# Nanobody binding to UPF0235 protein MSMEG_3845

Target, MSMEG_3845 from Mycolicibacterium smegmatis: MSETVVVRVKPGSRKGPLVETADDGTLTIYVQERAVDGKANAAVTKLLAAHLGVPPSRVELASGATARLKRFRIS

Starting nanobody, numbered sequentially along the chain: QVQLQESGGGLVQAGGSLRLSCVASGRTLSAFYMVWFRQAPGKERKFVAAILFRATDYAESVKGRFTISRDNAKNTVHLQMNSLKPEDTAVYYCHSQDGDTLERYWGKGTQVTVSS

Backbone model:
């Protein structure tokens, strides 16, 4: 069974690496990697996988490659 | 379409315990991101606890006292509330957002009242 989750991403943040639940319930992920380098999405994927306790291969960016709100599929 | 129904609220003395349940229908929620919120009179609705897959998170004010868990066989999420305080008095809502459609679903809420 797979599930898609909405994640707010904060790239280029000194707070990262960090996964937290915002006051509005949105899963929010901070990474130090900058969006312009093209590495932020991979860093977010790895950090989310670690947070969920699953291998990174089970976590896929489904949409929002260039958006602050991204959808990730967890298989 | 998804429907969420909370139960388990009531009146309890400070220091007591309650167990809330949120039953989902219209969709299987085995890995679904589920969030408990609460709204005290005159206050904004605030995050309490969340579960996604095996990961859980809690508002600082409830850490160590509340435990969120999931029973996939019954399509149900629970909130075990221990060491209750009068400030925990609120209507408790379960919430989910479908990650594919972005639709948000809210239960009708269940009242928790903690008396001293």
């Amino acid at each position: 069974m797979s599930e898609t989750v909405v994640v707010r991403v904060k790239p280029g943040s000194r707070k990262g690496p960090l996964v937290e639940t915002a006051d509005d319930g949105t899963l929010t992920i901070y990474v130090q990697e900058r969006a312009v380098d093209g590495k932020a999405n991979a860093a977010v994927t790895k950090l989310l996988a670690a947070h969920l306790g699953v291998p990174p291969s089970r976590v896929e960016l489904a949409s929002g490659a260039t958006a602050r709100l991204k959808r990730f599929r967890i298989s | 379409q998804v429907q969420l129904q909370e139960s388990g609220g009531g009146l309890v003395q400070a220091g007591g315990s309650l167990r809330l349940s949120c039953v989902a229908s219209g969709r299987t929620l085995s890995a679904f991101y589920m969030v408990w919120f609460r709204q005290a009179p005159g206050k904004e609705r605030k995050f309490v606890a969340a579960i996604l897959f095996r990961a859980t998170d809690y508002a600082e004010s409830v850490k160590g006292r509340f435990t969120i868990s999931r029973d996939n066989a019954k399509n149900t999420v629970h909130l075990q509330m221990n060491s209750l305080k009068p400030e925990d008095t609120a209507v408790y809502y379960c919430h989910s957002q479908d990650g594919d459609t972005l639709e948000r679903y809210w239960g009708k809420g269940t009242q928790v009242t903690v008396s001293s």

All structures here were modelled, and every effect on binding was a computational judgment of the interface, never a measurement.

## CDR1 and CDR2 at the target's strands

The first candidate put tyrosine in place of Ser30 and isoleucine in place of Tyr33, and was predicted to be deleterious. Tyr33 had packed on target Val5 and Leu27 and hydrogen-bonded to the target's Gly25 backbone. Isoleucine, shorter and nonpolar, could not make that bond and only grazed the site. Tyr30 hardly reached target Glu3, which lost its salt bridge to binder Arg27.

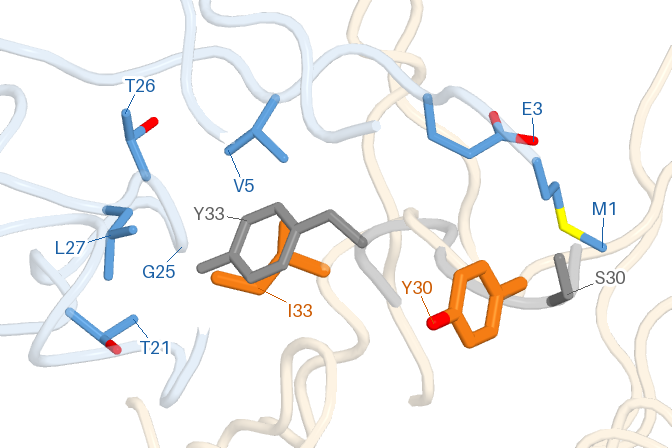
Ile33 and Tyr30 near target Glu3, Gly25 and Leu27, with old side chains gray, new ones orange and target residues blue. Here and below, any dashes link polar atoms that lie close in one sampled model; only those that persist from model to model count as bonds in the text.

Isoleucine in place of Phe32, with tyrosine in place of Phe53, was predicted to be neutral. Ile32 packed on target Glu3, and Tyr53 reached target Ile74 as well as Val54. Losses elsewhere, including binder Arg27's salt bridge, may have offset these gains.

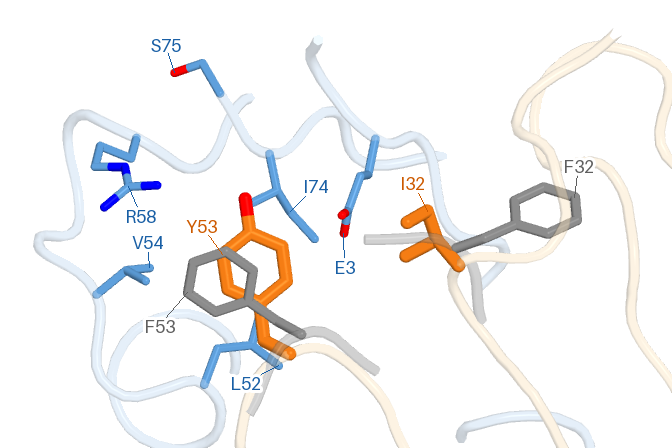
Tyr53 and Ile32 with target Glu3, Val54 and Ile74.

The next candidate had phenylalanine in place of Arg27, asparagine in place of Tyr33, isoleucine in place of Val35 and proline in place of Phe53. The calculation strongly disfavored it and found no reliable pose. Removing two contacting aromatic rings and a salt-bridging charge plausibly cost too much.

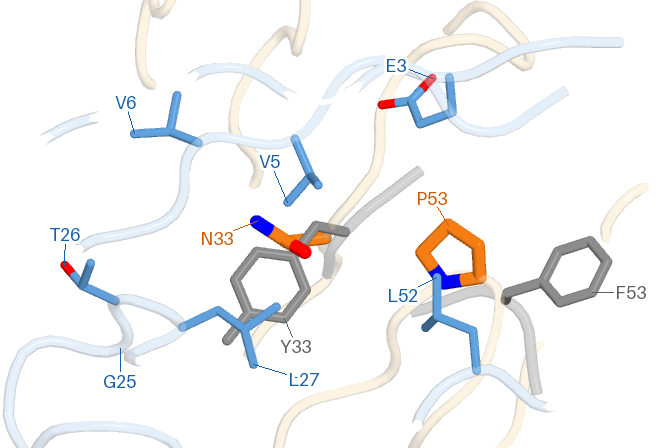
Asn33 and Pro53 laid onto the parent's pose, near target Val5, Leu27 and Leu52.

With arginine in place of Tyr33 and glycine in place of Ala55, the nanobody came out ahead in the prediction and became the parent. Arg33 kept the contacts with target Gly25 and Leu27 and added a hydrogen bond to target Thr21, as suits a long chain with a polar tip. Gly55 gave up packing on target His51 and Leu52, but neighboring binder Arg54 gained a backbone hydrogen bond to the latter. Either replacement could have been responsible.

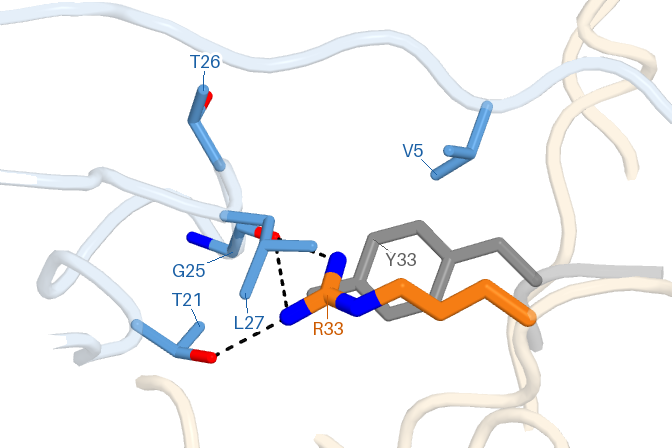
Arg33 in place of tyrosine, with target Thr21, Gly25 and Leu27.

## The CDR3 backbone and the central contacts

A candidate with tyrosine in place of both Phe32 and Arg33, lysine in place of Gly55 and serine in place of Gly99 was expected to be a much weaker binder. The pose shifted. Tyr33 bonded to target Thr21 but not Gly25, and Ser99 met target Thr4 and Val5, losing glycine's backbone bond to target Arg71. The backbone bonds from binder Phe47 and Arg54 also disappeared.

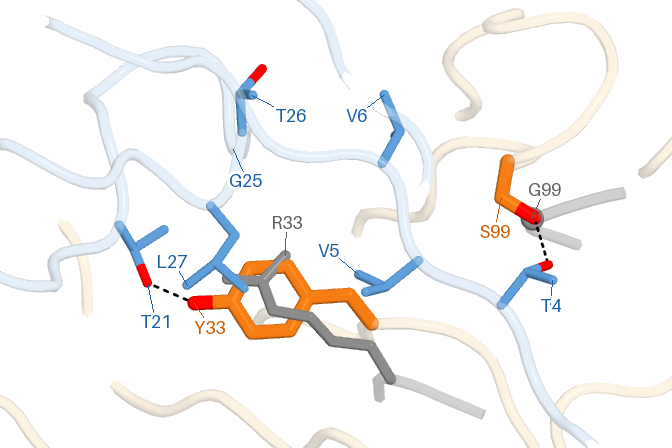
Tyr33 and Ser99 with target Thr4, Val5, Thr21 and Leu27.

Isoleucine in place of Phe53 and histidine in place of Gly99 were together predicted to be strongly deleterious. Ile53 retained the packing on target Leu52 and Ile74. His99 lay against target Thr4, Val5 and Val6 without bonding to target Arg71, suggesting that a side chain here disturbed the loop's fit.

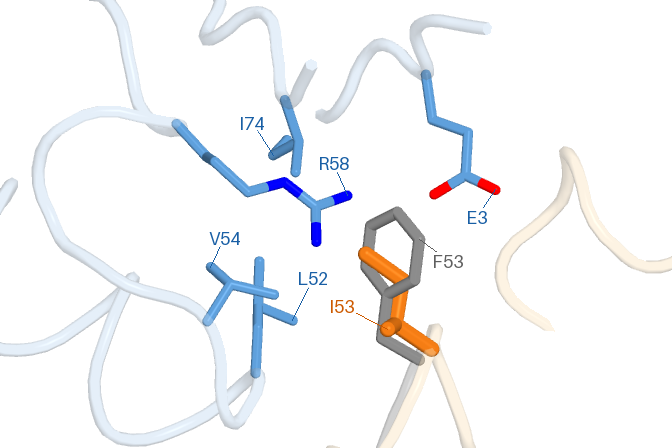
Ile53 in place of phenylalanine, near target Leu52, Val54 and Ile74.

Another candidate combined lysine in place of both Arg33 and Arg54, glycine in place of Leu52 and methionine in place of Thr56. It came out far behind in the prediction, with no dependable pose. Glycine removed the side chain that had packed on target Val5 and Leu52, and lysine may have been unable to bridge target Thr21 and Gly25 as arginine had.

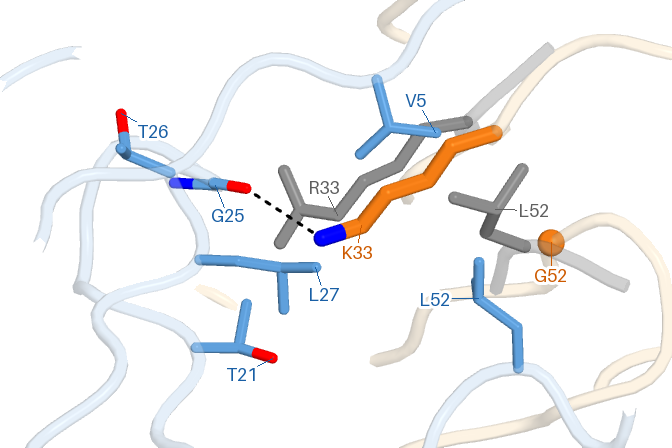
Lys33 and Gly52 with target Val5, Thr21, Gly25 and Leu52.

Tyrosine in place of Ala31, glutamate in place of Arg33, phenylalanine in place of Leu52 and serine in place of Leu102 were also heavily disfavored by the calculation. The model could not place this candidate with confidence. Glutamate could not donate Arg33's hydrogen bond to the target backbone, and Phe52 may have been too bulky beside target Val5.

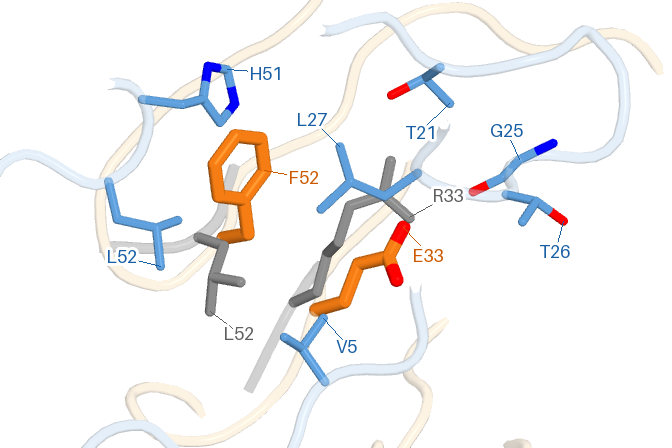
Glu33 and Phe52 laid onto the parent's pose, near target Val5, Gly25 and Leu52.

## CDR1 at the target's N-terminus, CDR2 at its helix

Phenylalanine in place of Ala31, alanine in place of Phe32, isoleucine in place of Thr56 and serine in place of Asp57 were jointly predicted to be beneficial, and were carried forward. Phe31 packed on target Met1 and Glu3 as position 32 withdrew, while Ile56 remained marginal. Ser57 made fewer contacts than aspartate but kept a hydrogen bond to target Thr21. Removing a negative charge beside target Glu20 may have helped.

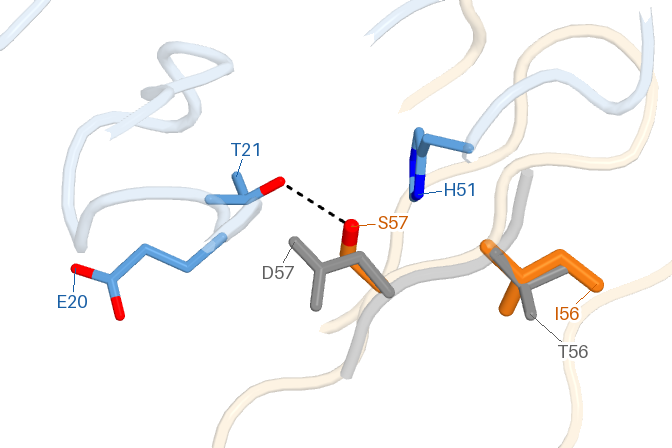
Ser57 and Ile56 with target Glu20, Thr21 and His51.

A candidate with leucine in place of both Phe31 and Phe53, isoleucine in place of Leu52 and lysine in place of Leu102 came out level in the prediction, so the parent stayed. Leu31 still covered the target's N-terminus, and Ile52 preserved the packing on target Val5 and Leu52. Leu53 lost target Ile74, and Lys102 scarcely met the target. Similar hydrophobic side chains seemed tolerable at 31 and 52.

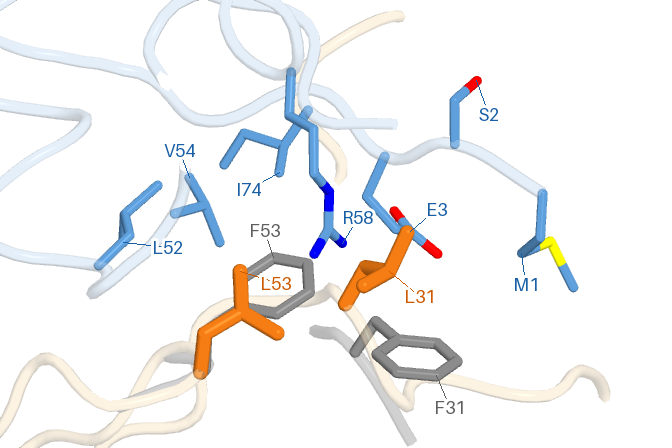
Leu31 and Leu53 with target Met1, Glu3, Leu52 and Ile74.

With tyrosine in place of both Leu52 and Arg54, and leucine in place of both Gly55 and Ile56, the nanobody was expected to bind far more weakly. No convincing pose emerged. In the parent, Arg54 and Gly55 had made backbone hydrogen bonds to target Leu52 and His51, and added bulk may have prevented so close an approach.

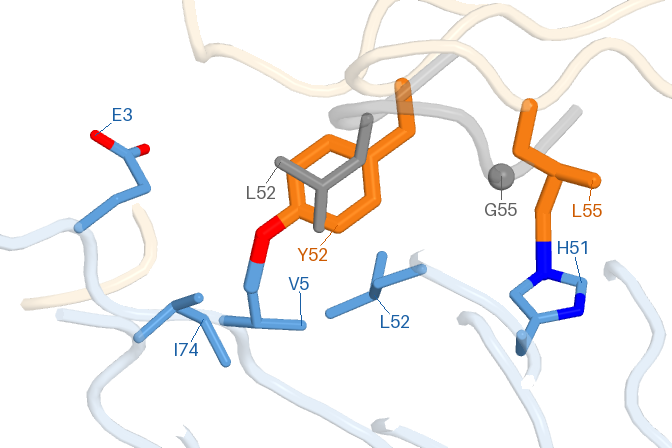
Tyr52 and Leu55 near target Val5, His51 and Leu52.

Tryptophan in place of Phe53, with valine in place of Leu102, was disfavored by the calculation. The larger ring added target Val54 and Arg58 to its contacts with Leu52 and Ile74, while Val102 stayed peripheral. The contacts did not explain the decline.

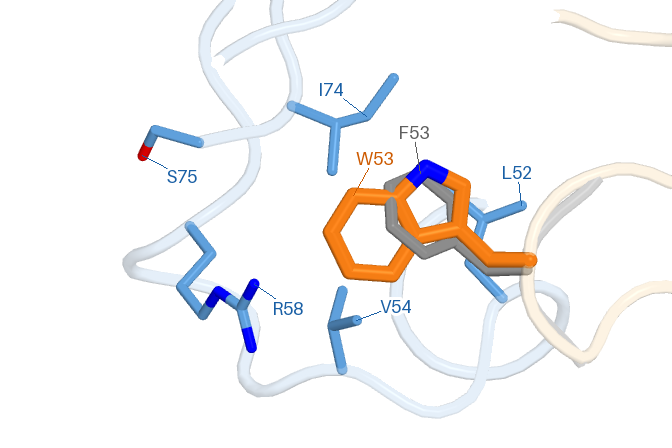
Trp53 with target Leu52, Val54, Arg58 and Ile74.

Leucine in place of Ala32, histidine in place of Phe53, tryptophan in place of Ile56 and alanine in place of Ser57 came out far behind in the prediction. The more polar His53 only skimmed the hydrophobic patch, and Ala57 lacked the hydroxyl that had bonded to target Thr21. Leu32 and Trp56 added little, and framework Phe47 lost its hold on target Asp23.

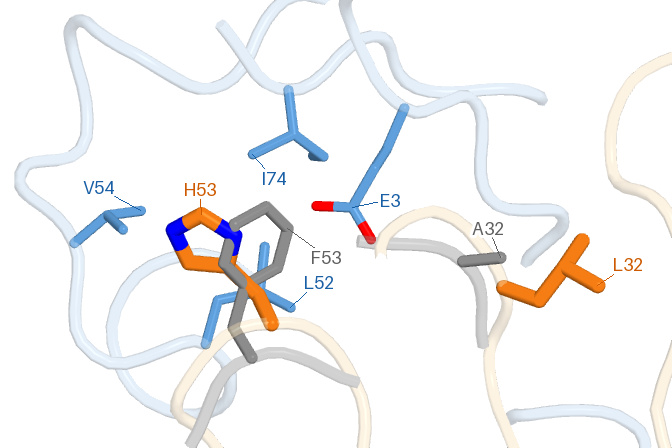
His53 and Leu32 near target Glu3, Leu52, Val54 and Ile74.

The next candidate carried tyrosine in place of Phe53, phenylalanine in place of Arg54, threonine in place of Gly55 and alanine in place of Gly99. It was predicted to be strongly deleterious. Thr55 bonded to the backbone of target His51 and Leu52, but Phe54 lost contact, and binder Phe47 left target Asp23. Ala99 pressed on target Thr4 and Val5. Since Tyr53 had appeared in a neutral candidate, the other replacements were likelier causes.

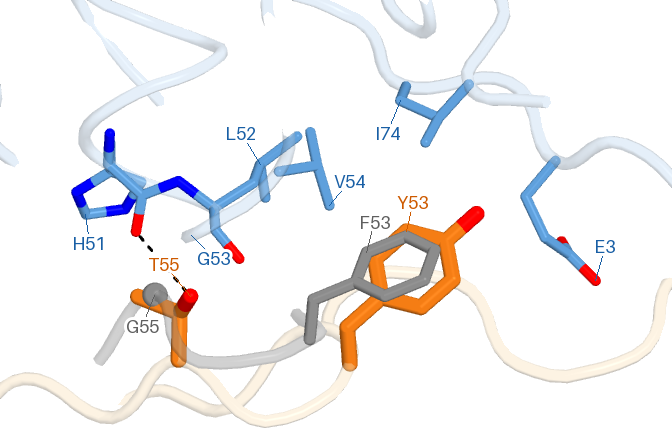
Tyr53 and Thr55 with target His51, Leu52 and Ile74.

## Around target Glu20 and Arg71

Aspartate in place of both Thr28 and Leu102, threonine in place of Ser57 and arginine in place of Gln97 were favored by the calculation, making this the new parent. Asp102 formed a salt bridge with target Arg71, which leucine had only brushed. Thr57 kept the bond to target Thr21 and added packing on target Glu20. Arg97 packed on target Val6, though near the like-charged Arg71, and Asp28 made no lasting contact. Their individual contributions were not separated.

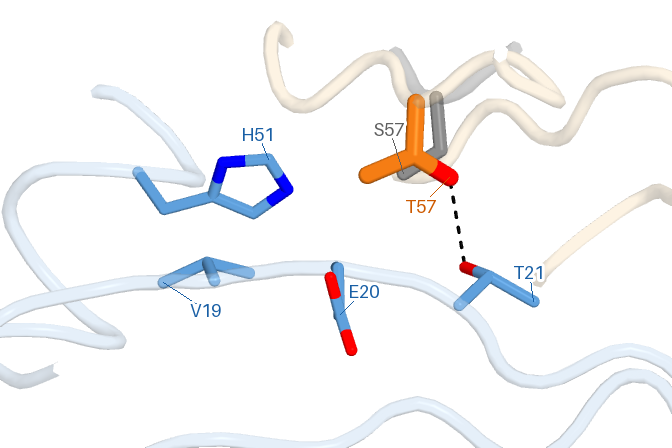
Thr57 in place of serine, with target Glu20 and Thr21.

Arginine in place of Thr57, with serine in place of Gly99, was expected to give a much weaker binder. The pose became uncertain. Arginine may not have fitted where threonine had bonded to target Thr21, and serine may again have disturbed the backbone bond to target Arg71.

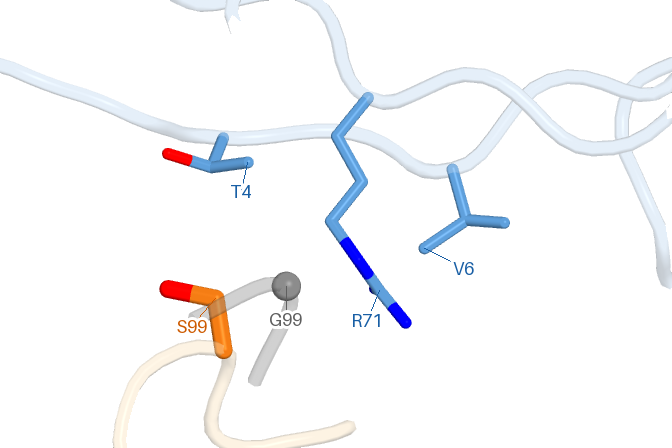
Ser99 laid onto the parent's pose, near target Thr4, Val6 and Arg71.

## The whole interface

The best design was the parent that introduced Thr57 and Asp102, predicted to bind far better than the start and with a confident interface: QVQLQESGGGLVQAGGSLRLSCVASGRDLSFARMVWFRQAPGKERKFVAAILFRGITYAESVKGRFTISRDNAKNTVHLQMNSLKPEDTAVYYCHSRDGDTDERYWGKGTQVTVSS

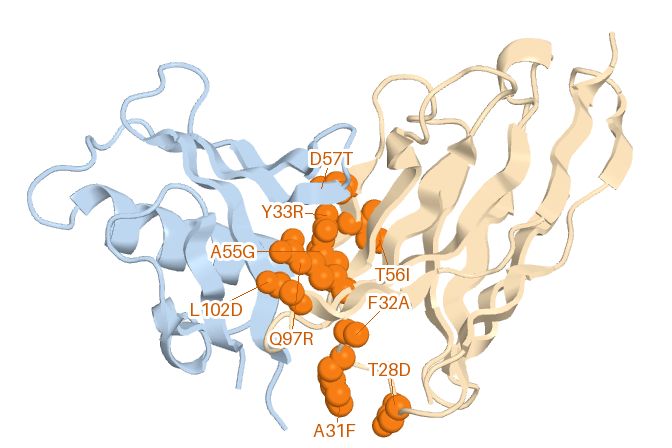
The final complex, with the target pale blue, the binder pale orange and side chains that differ from the start as orange spheres.

The predictions favored arginine at binder position 33, spanning target Thr21, Gly25 and Leu27, and a small hydroxyl side chain at 57 for target Thr21. They favored leucine or isoleucine at 52 against target Val5 and Leu52, and phenylalanine at 53 on the target's Leu52, Val54 and Ile74 patch. A hydrophobic residue at 31 suited target Met1, and aspartate at 102 complemented target Arg71. Binder Phe37, Phe47 and Asp100, never varied, held the target's Asp23 to Gly25 loop and Thr4.

The calculations also favored glycine at binder positions 55 and 99, where the backbone itself bonded to the target. Every candidate that replaced either glycine, or put glycine or an aromatic ring at 52, came out far behind, as did those that gave up Arg33. These replacements always came with others, so the case for avoiding them rested on recurring patterns.